# Minibinder designs against a Sediminispirochaeta DnaJ domain protein

The target was the heat shock protein DnaJ domain protein from Sediminispirochaeta.

Target sequence: MDDSRLYQILGLRRGASQEEIKSAYRRLVKQLHPDLSHTPATSEQFKRVVRAYKVLSVRQVDGSCIQFPGGGRKRPSTRAHAKKEINTDALGRMVTEAKVPELRAFAVKQLGNSGKRSSYQFIRKALFDPAPLVVRSAVDAVGKLGVRQCAGELSAVFSRSDQEIRLAVLDAVGRIGGGGFSTIINLAMQDGNRAVRNRAVTLFVAGKGA

Starting binder: MLSPAERFRALRDEAREYAEEEDLDPDFYFSALRDFLLSRIEAAEREGDEESARFFRRELRKFERKARRWRRARR

Predicted complex (target, then binder):
Amino acid sequence: MDDSRLYQILGLRRGASQEEIKSAYRRLVKQLHPDLSHTPATSEQFKRVVRAYKVLSVRQVDGSCIQFPGGGRKRPSTRAHAKKEINTDALGRMVTEAKVPELRAFAVKQLGNSGKRSSYQFIRKALFDPAPLVVRSAVDAVGKLGVRQCAGELSAVFSRSDQEIRLAVLDAVGRIGGGGFSTIINLAMQDGNRAVRNRAVTLFVAGKGA
Amino acid sequence: MLSPAERFRALRDEAREYAEEEDLDPDFYFSALRDFLLSRIEAAEREGDEESARFFRRELRKFERKARRWRRARR
Repeated sequence: MDDSRLYQILGLRRGASQEEIKSAYRRLVKQLHPDLSHTPATSEQFKRVVRAYKVLSVRQVDGSCIQFPGGGRKRPSTRAHAKKEINTDALGRMVTEAKVPELRAFAVKQLGNSGKRSSYQFIRKALFDPAPLVVRSAVDAVGKLGVRQCAGELSAVFSRSDQEIRLAVLDAVGRIGGGGFSTIINLAMQDGNRAVRNRAVTLFVAGKGA
Repeated sequence: MLSPAERFRALRDEAREYAEEEDLDPDFYFSALRDFLLSRIEAAEREGDEESARFFRRELRKFERKARRWRRARR
């Protein structure tokens, strides 16, 4: 896209300062927020504004990584519990064989807390468990492990699940970060549920999963 | 359809079976049941279900005593 067109999208002249670009961006995002309007035209204009800002503010997108209140530097809290050896095979058997859904969900939670990549094979199966509480635990665990290769599975889960799990998928996408989730985020910005739309917009503006 | 108490007992019984068969650390077992019980207490209080809340509080106290006993025995 031509630079002149990018400035035009923000309502600016070519050569506008970084402060002017930032100010125009903040104003336009406020006006065009999908929560205020659901028209395809407004949604497309919002996306154009965000993309134009990202291009024009090149070295200034360090803020695209959301700082977590109370300790973005912190490792997952599983270290406090890691003094005991985690038996991944035993937990994996619980995921695949246990009859009580709460026990399967617990096993998935422990696999996610382990931080071990070998846990993913069992968590992947749990994403398609018939019990929603197990699916929810699996989505949370994928986010915790940071497994990017599950984008297709997360998209399928998003499309078939209730609003609570759809929100959990978006939270997992935010935790994993990086590219490969644009399909989920774009669908979620058009979701019928307001909370899902708002969460998706937050991720899109922050540049998560795009 | 299982009552909350029946669901808890089913969870407890199956978790114990796996802990014994798979030699899982008892601390993980007690932590899982503690988390479950706390979650059910919170839900029951939010819904105004005092009967369930009292049941899960009693079970939580029983498990807390068991957990302390297990930890002392292992020192």

All structures here were modeled, and every effect on binding is a prediction drawn from them, not a measurement.

## Binder helix 1 and the target's A98–V100 loop

The first design made the change E14A. The binder's E14 had packed against target A98, K99, V100 and L103 and hydrogen-bonded to the backbone of K99 and V100. With E14A, the binder's predicted hold loosened greatly. No reliable pose emerged, probably because alanine has no carboxylate to accept hydrogen bonds from the loop.

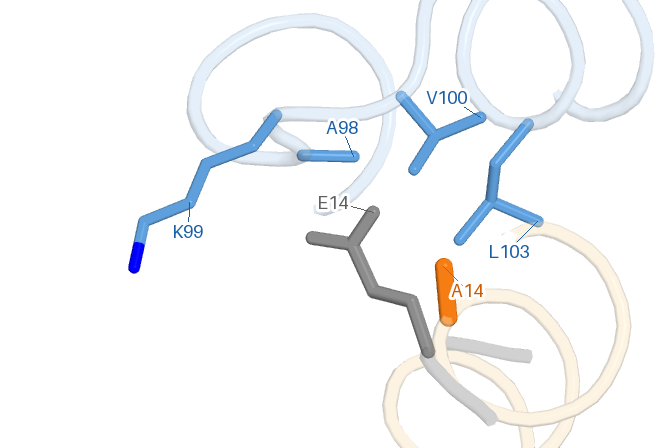
E14A on the baseline pose, with the old side chain gray, the new one orange and target A98, K99, V100 and L103 blue. The close-ups each come from a single predicted structure, whose polar contacts are dashed; the text goes by what most predictions agree on, which may be fewer bonds.

The next design combined R7K, E14L and A15S. Besides E14's loop contacts, R7 had formed a salt bridge with target E102, and A15 had grazed target L103. Predicted affinity turned out far lower, and the binder could not be placed with confidence. Leucine cannot make glutamate's hydrogen bonds either, though the other changes may have contributed.

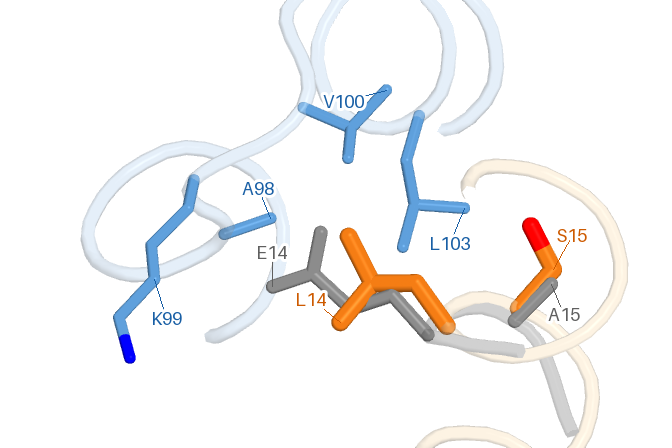
E14L and A15S on the baseline pose, beside target A98–V100 and L103.

E14K, A15Y and E22R altered the same loop and L103 contacts, along with E22's salt bridge to target R93. Binding was predicted to be much poorer, with no dependable pose. Charge reversals beside target K99 and R93 were plausible causes, as was crowding by the tyrosine.

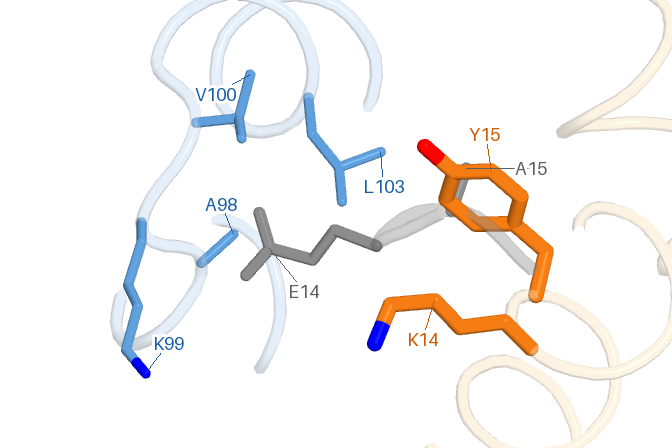
E14K and A15Y on the baseline pose, near target A98–V100 and L103.

Y18I replaced a tyrosine lying against target M94, A98 and L103. Computationally, this binder compared unfavorably with the baseline. Its placement was uncertain; a short, branched side chain may cover this patch less well than a flat ring.

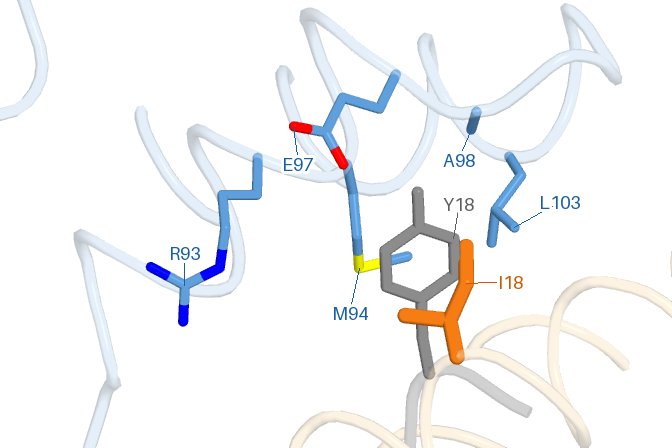
Y18I beside target M94, A98 and L103.

## The target's helical face from A90 to F106

E21R, D35S and S39I came together. The binder's D35 had formed a salt bridge with target K109, while E21 and S39 had no stable partners. In the model, the changes made the binder stickier, and this design became the baseline. R21 paired with target E97 despite the like charge of nearby R93, S35 packed against target F106, and I39 made no lasting contact. Either new contact could have outweighed the lost salt bridge.

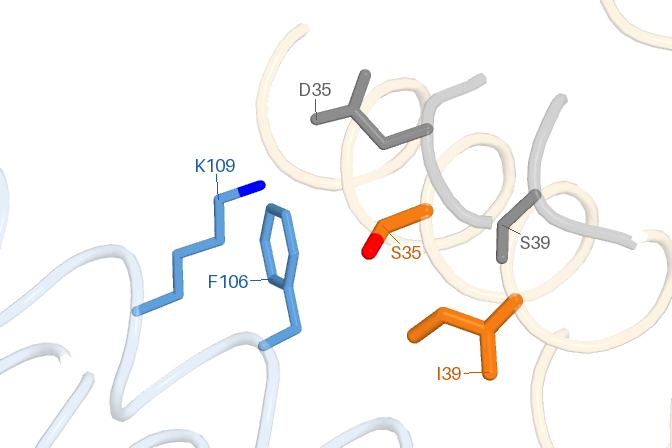
D35S and S39I with target F106 and K109.

E14R replaced the glutamate still bonded to the target's K99–V100 backbone. With it, the modeled grip weakened sharply, and no credible pose remained. Arginine donates hydrogen bonds where the loop apparently needed an acceptor.

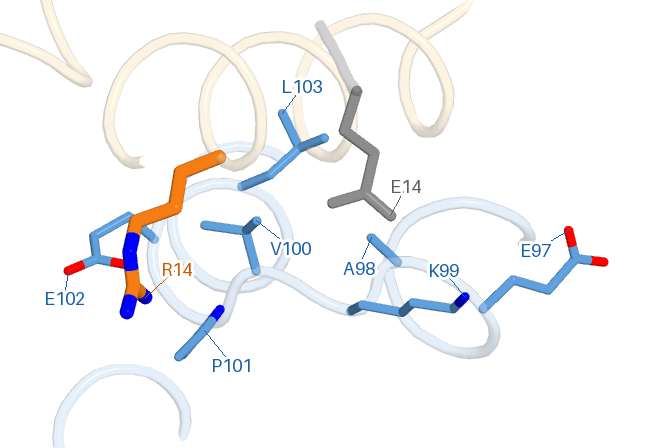
E14R on the baseline pose, along target E97–L103.

S31K lengthened a side chain resting on target F106. Computed affinity came out about the same, and the baseline stayed. The pose shifted, but K31 still met F106, suggesting that this contact tolerated a longer residue.

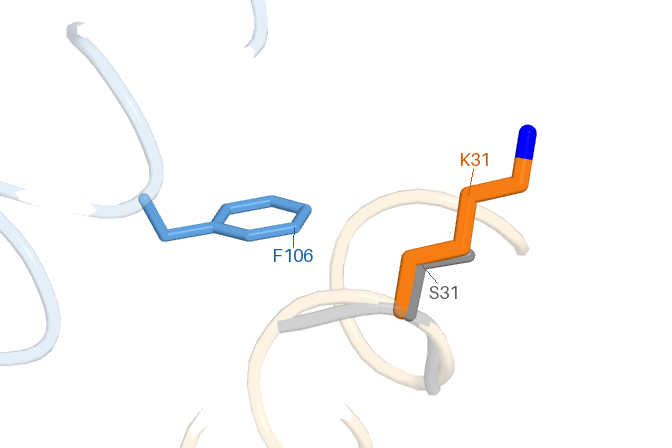
S31K beside target F106, with the old binder laid onto the new pose.

A15D, E22D and A32P came next. A15 had packed against target L103, E22 had touched A90 and paired with R93, and A32 had rested on F106. Binding was expected to be much poorer, and the model found no convincing pose. A charge against leucine, a shortened reach to R93 and a proline within helix 2 were all possible liabilities.

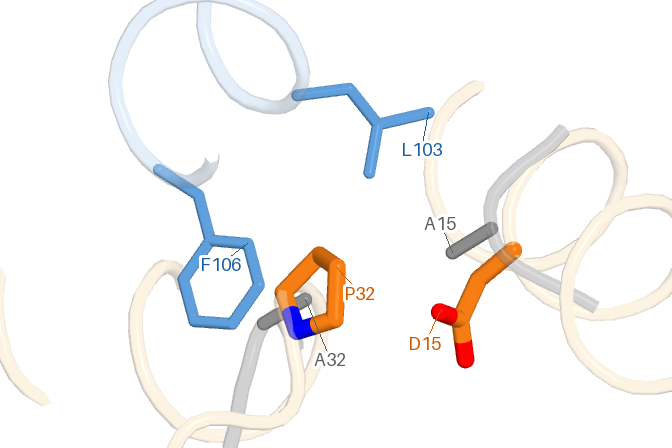
A32P and A15D with target L103 and F106.

Another design carried L11V, L24F and A32E. L11 had packed against target V100 and L103, L24 had brushed A90 and M94, and A32 had contacted F106. It bound less favorably than the baseline in the calculation. V11 met target E102 instead, F24 packed against A90, L91 and M94, and E32 stayed on F106. Binder F28 traded target M94 for Q110, and S31 lost F106. A carboxylate against that aromatic ring may have been costly, but it was not tested alone.

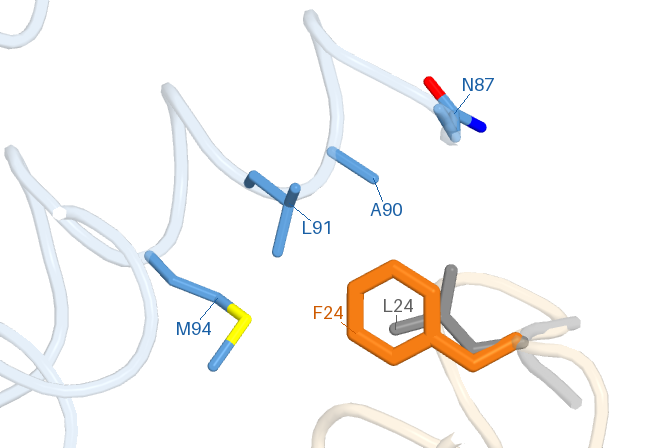
L24F beside target N87, A90, L91 and M94.

## The V100 contact and the surrounding rim

L11A trimmed the leucine lying on target V100 and L103. This made the binder far stickier in the prediction, and the design became the baseline. A11 only grazed those residues, but the pose shifted, bringing binder F36 onto target V100 and I39 onto E102. The smaller residue probably let helix 2 settle against the target.

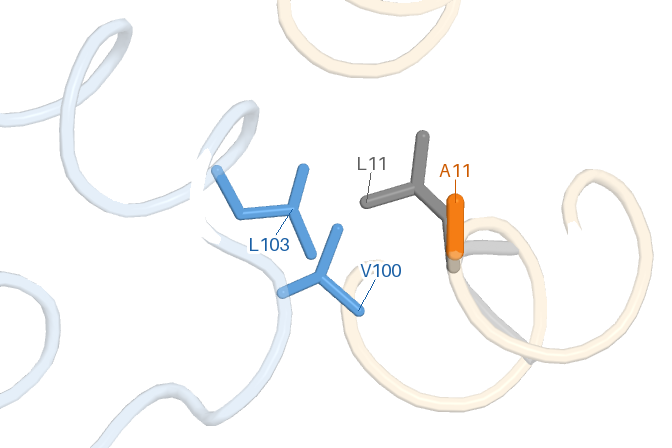
L11A near target V100 and L103, with the old binder laid onto the new pose.

L24Q, D27Y and Y29A were made together. L24 had lightly touched target N87 and A90, while the other two had no consistent partners. The predicted hold loosened. None of the new residues made a stable contact, and losing L24's light touch hardly explained the result.

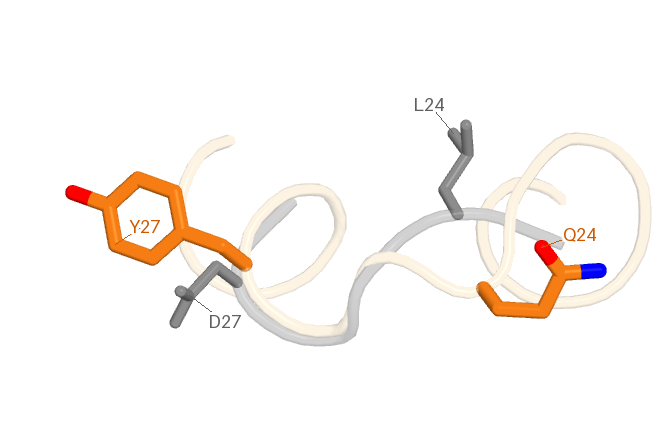
L24Q and D27Y, with the old binder laid onto the new pose and no target residue close enough to draw.

In the design with R21K, A73K and R74K, only R21 had been engaged, pairing with target E97 near R93. Modeled affinity was essentially unchanged, so the baseline was kept. None of the lysines contacted the target steadily. Losing the attraction to E97 may have been offset by relief from R93's repulsion.

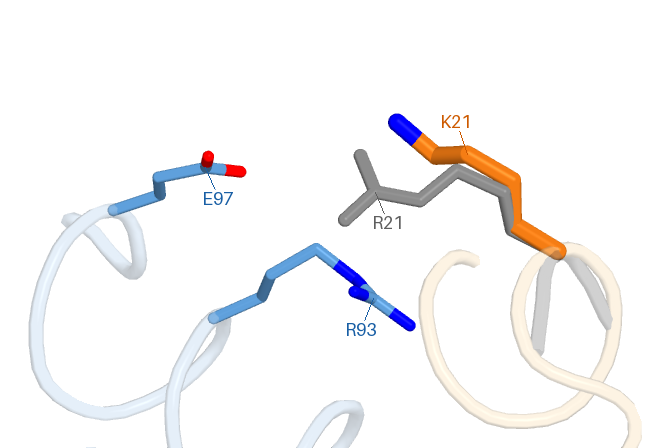
R21K with target R93 and E97.

## The target loop and the patch around M94

E14D, L24K and F30W involved the glutamate on the target loop, the leucine skimming target N87 and A90, and a phenylalanine with no steady contact. Binding was likely to be far poorer. D14 kept the backbone hydrogen bonds but packed against target V100 in place of K99, K24 still skimmed its neighbors, and W30 found no partner. Binder E22 lost target A90, and R21 left R93. These modest differences did not explain so large a drop.

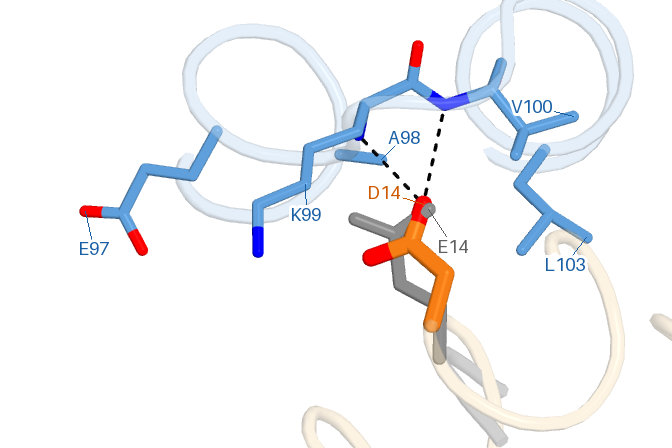
E14D beside target E97–V100 and L103.

Y18H, L24A and A32M followed. Y18 had packed against target M94 and A98 and hydrogen-bonded to E97 and the A98 backbone; L24 had grazed N87 and A90, and A32 had touched F106. Computationally, the design bound comparably to the baseline, which was retained. H18 kept only M94 and A24 had no lasting contact, but M32 reached both M94 and F106, perhaps compensating.

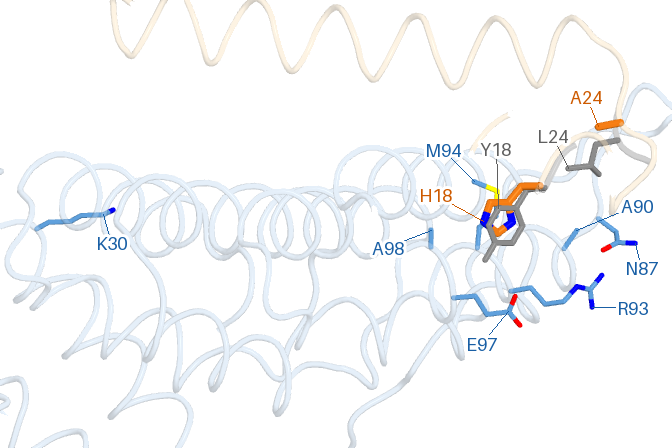
Y18H and L24A with target A90, M94, E97 and A98.

E14K, Y18G and Y29V replaced the loop-binding glutamate, the tyrosine on target M94 and A98, and a tyrosine with no regular partner. The modeled binder became much less sticky and had no trustworthy pose. Losing the carboxylate could have sufficed, and glycine also removed a ring and may have weakened helix 1.

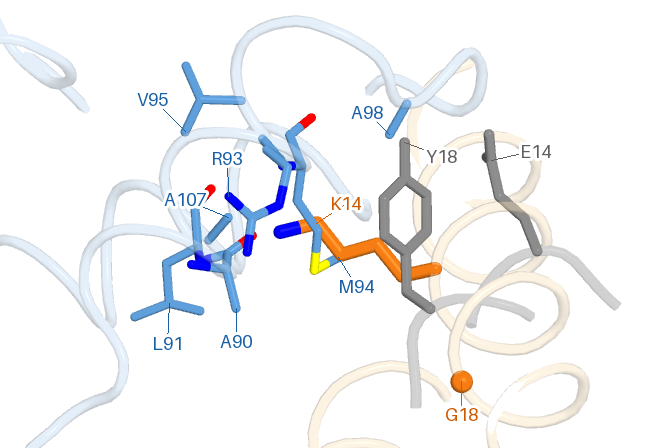
E14K and Y18G on the baseline pose, near target M94 and A98.

## Binder helix 2 and the loop before it

P26G, F28Y and Y29W changed one engaged residue, F28, which had packed against target L91, M94 and F106. The computed hold slackened. Y28 kept those contacts, G26 and W29 made no stable ones, and a shifted pose brought binder D25 against target K84. A hydroxyl in a nonpolar patch or a more flexible helix start might have been responsible.

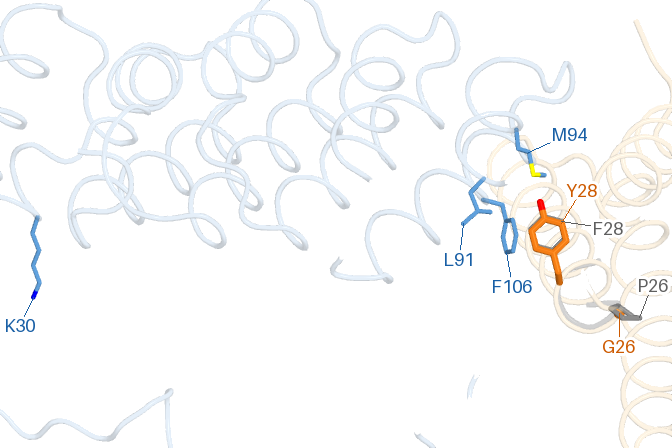
F28Y and P26G with target L91, M94 and F106.

L24F, R40N and F63V were then combined. L24 had brushed target N87 and A90, R40 had formed a salt bridge with E102, and F63 had no steady target contact. Predicted affinity turned out higher, and this design became the baseline. F24 packed against target A90 and L91, N40 hydrogen-bonded to E102, V63 remained unengaged, and binder I39 lost a contact with target L133. Fuller nonpolar packing by F24 may have helped, but the same change had appeared in a less favorable design and was never isolated.

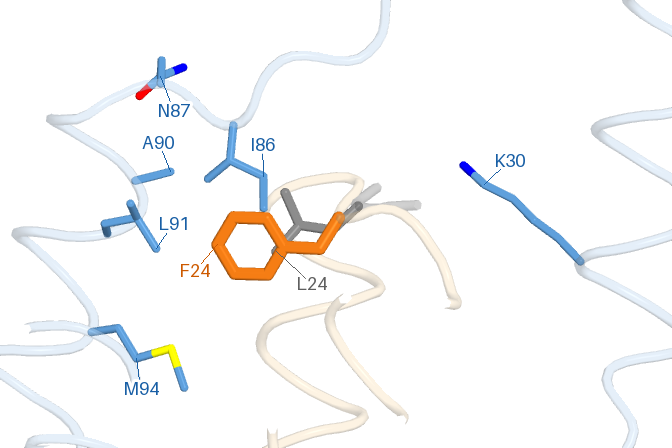
L24F beside target N87, A90, L91 and M94.

## What the target wants from a binder

The best design carried L11A, E21R, L24F, D35S, S39I, R40N and F63V, and was predicted to bind far better than the start, with a confidently modeled interface.

Its sequence: MLSPAERFRAARDEAREYAEREDFDPDFYFSALRSFLLINIEAAEREGDEESARFFRRELRKVERKARRWRRARR

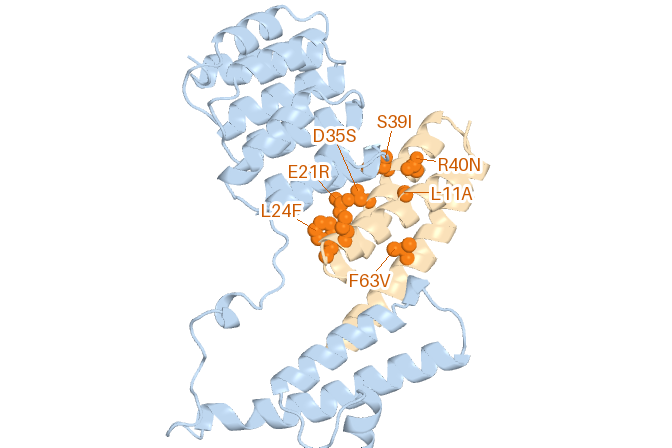
The final complex, with the target pale blue, the binder pale orange and side chains that differ from the start as orange spheres.

The predictions most clearly favored glutamate at binder position 14, hydrogen-bonded to the target's K99–V100 backbone, and a small alanine at 11, which appeared to make room for F36 on target V100. They also favored a ring at 18 against target M94.

The best model covered the target's nonpolar A90, L91, M94, L103 and F106 with binder A15, Y18, F24, F28 and A32. Polar residues bordered this core: binder R7 and N40 met target E102, R21 met E97, and E22 met R93. Binder R16, Y29 and K66 also reached target D35, though the value of that patch was not established.

The predictions argued against replacing binder E14, restoring leucine at 11 or putting isoleucine at 18. Charges against target L103 or F106 at binder positions 15 and 32, and proline at 32, were also suspect, but appeared only alongside other changes.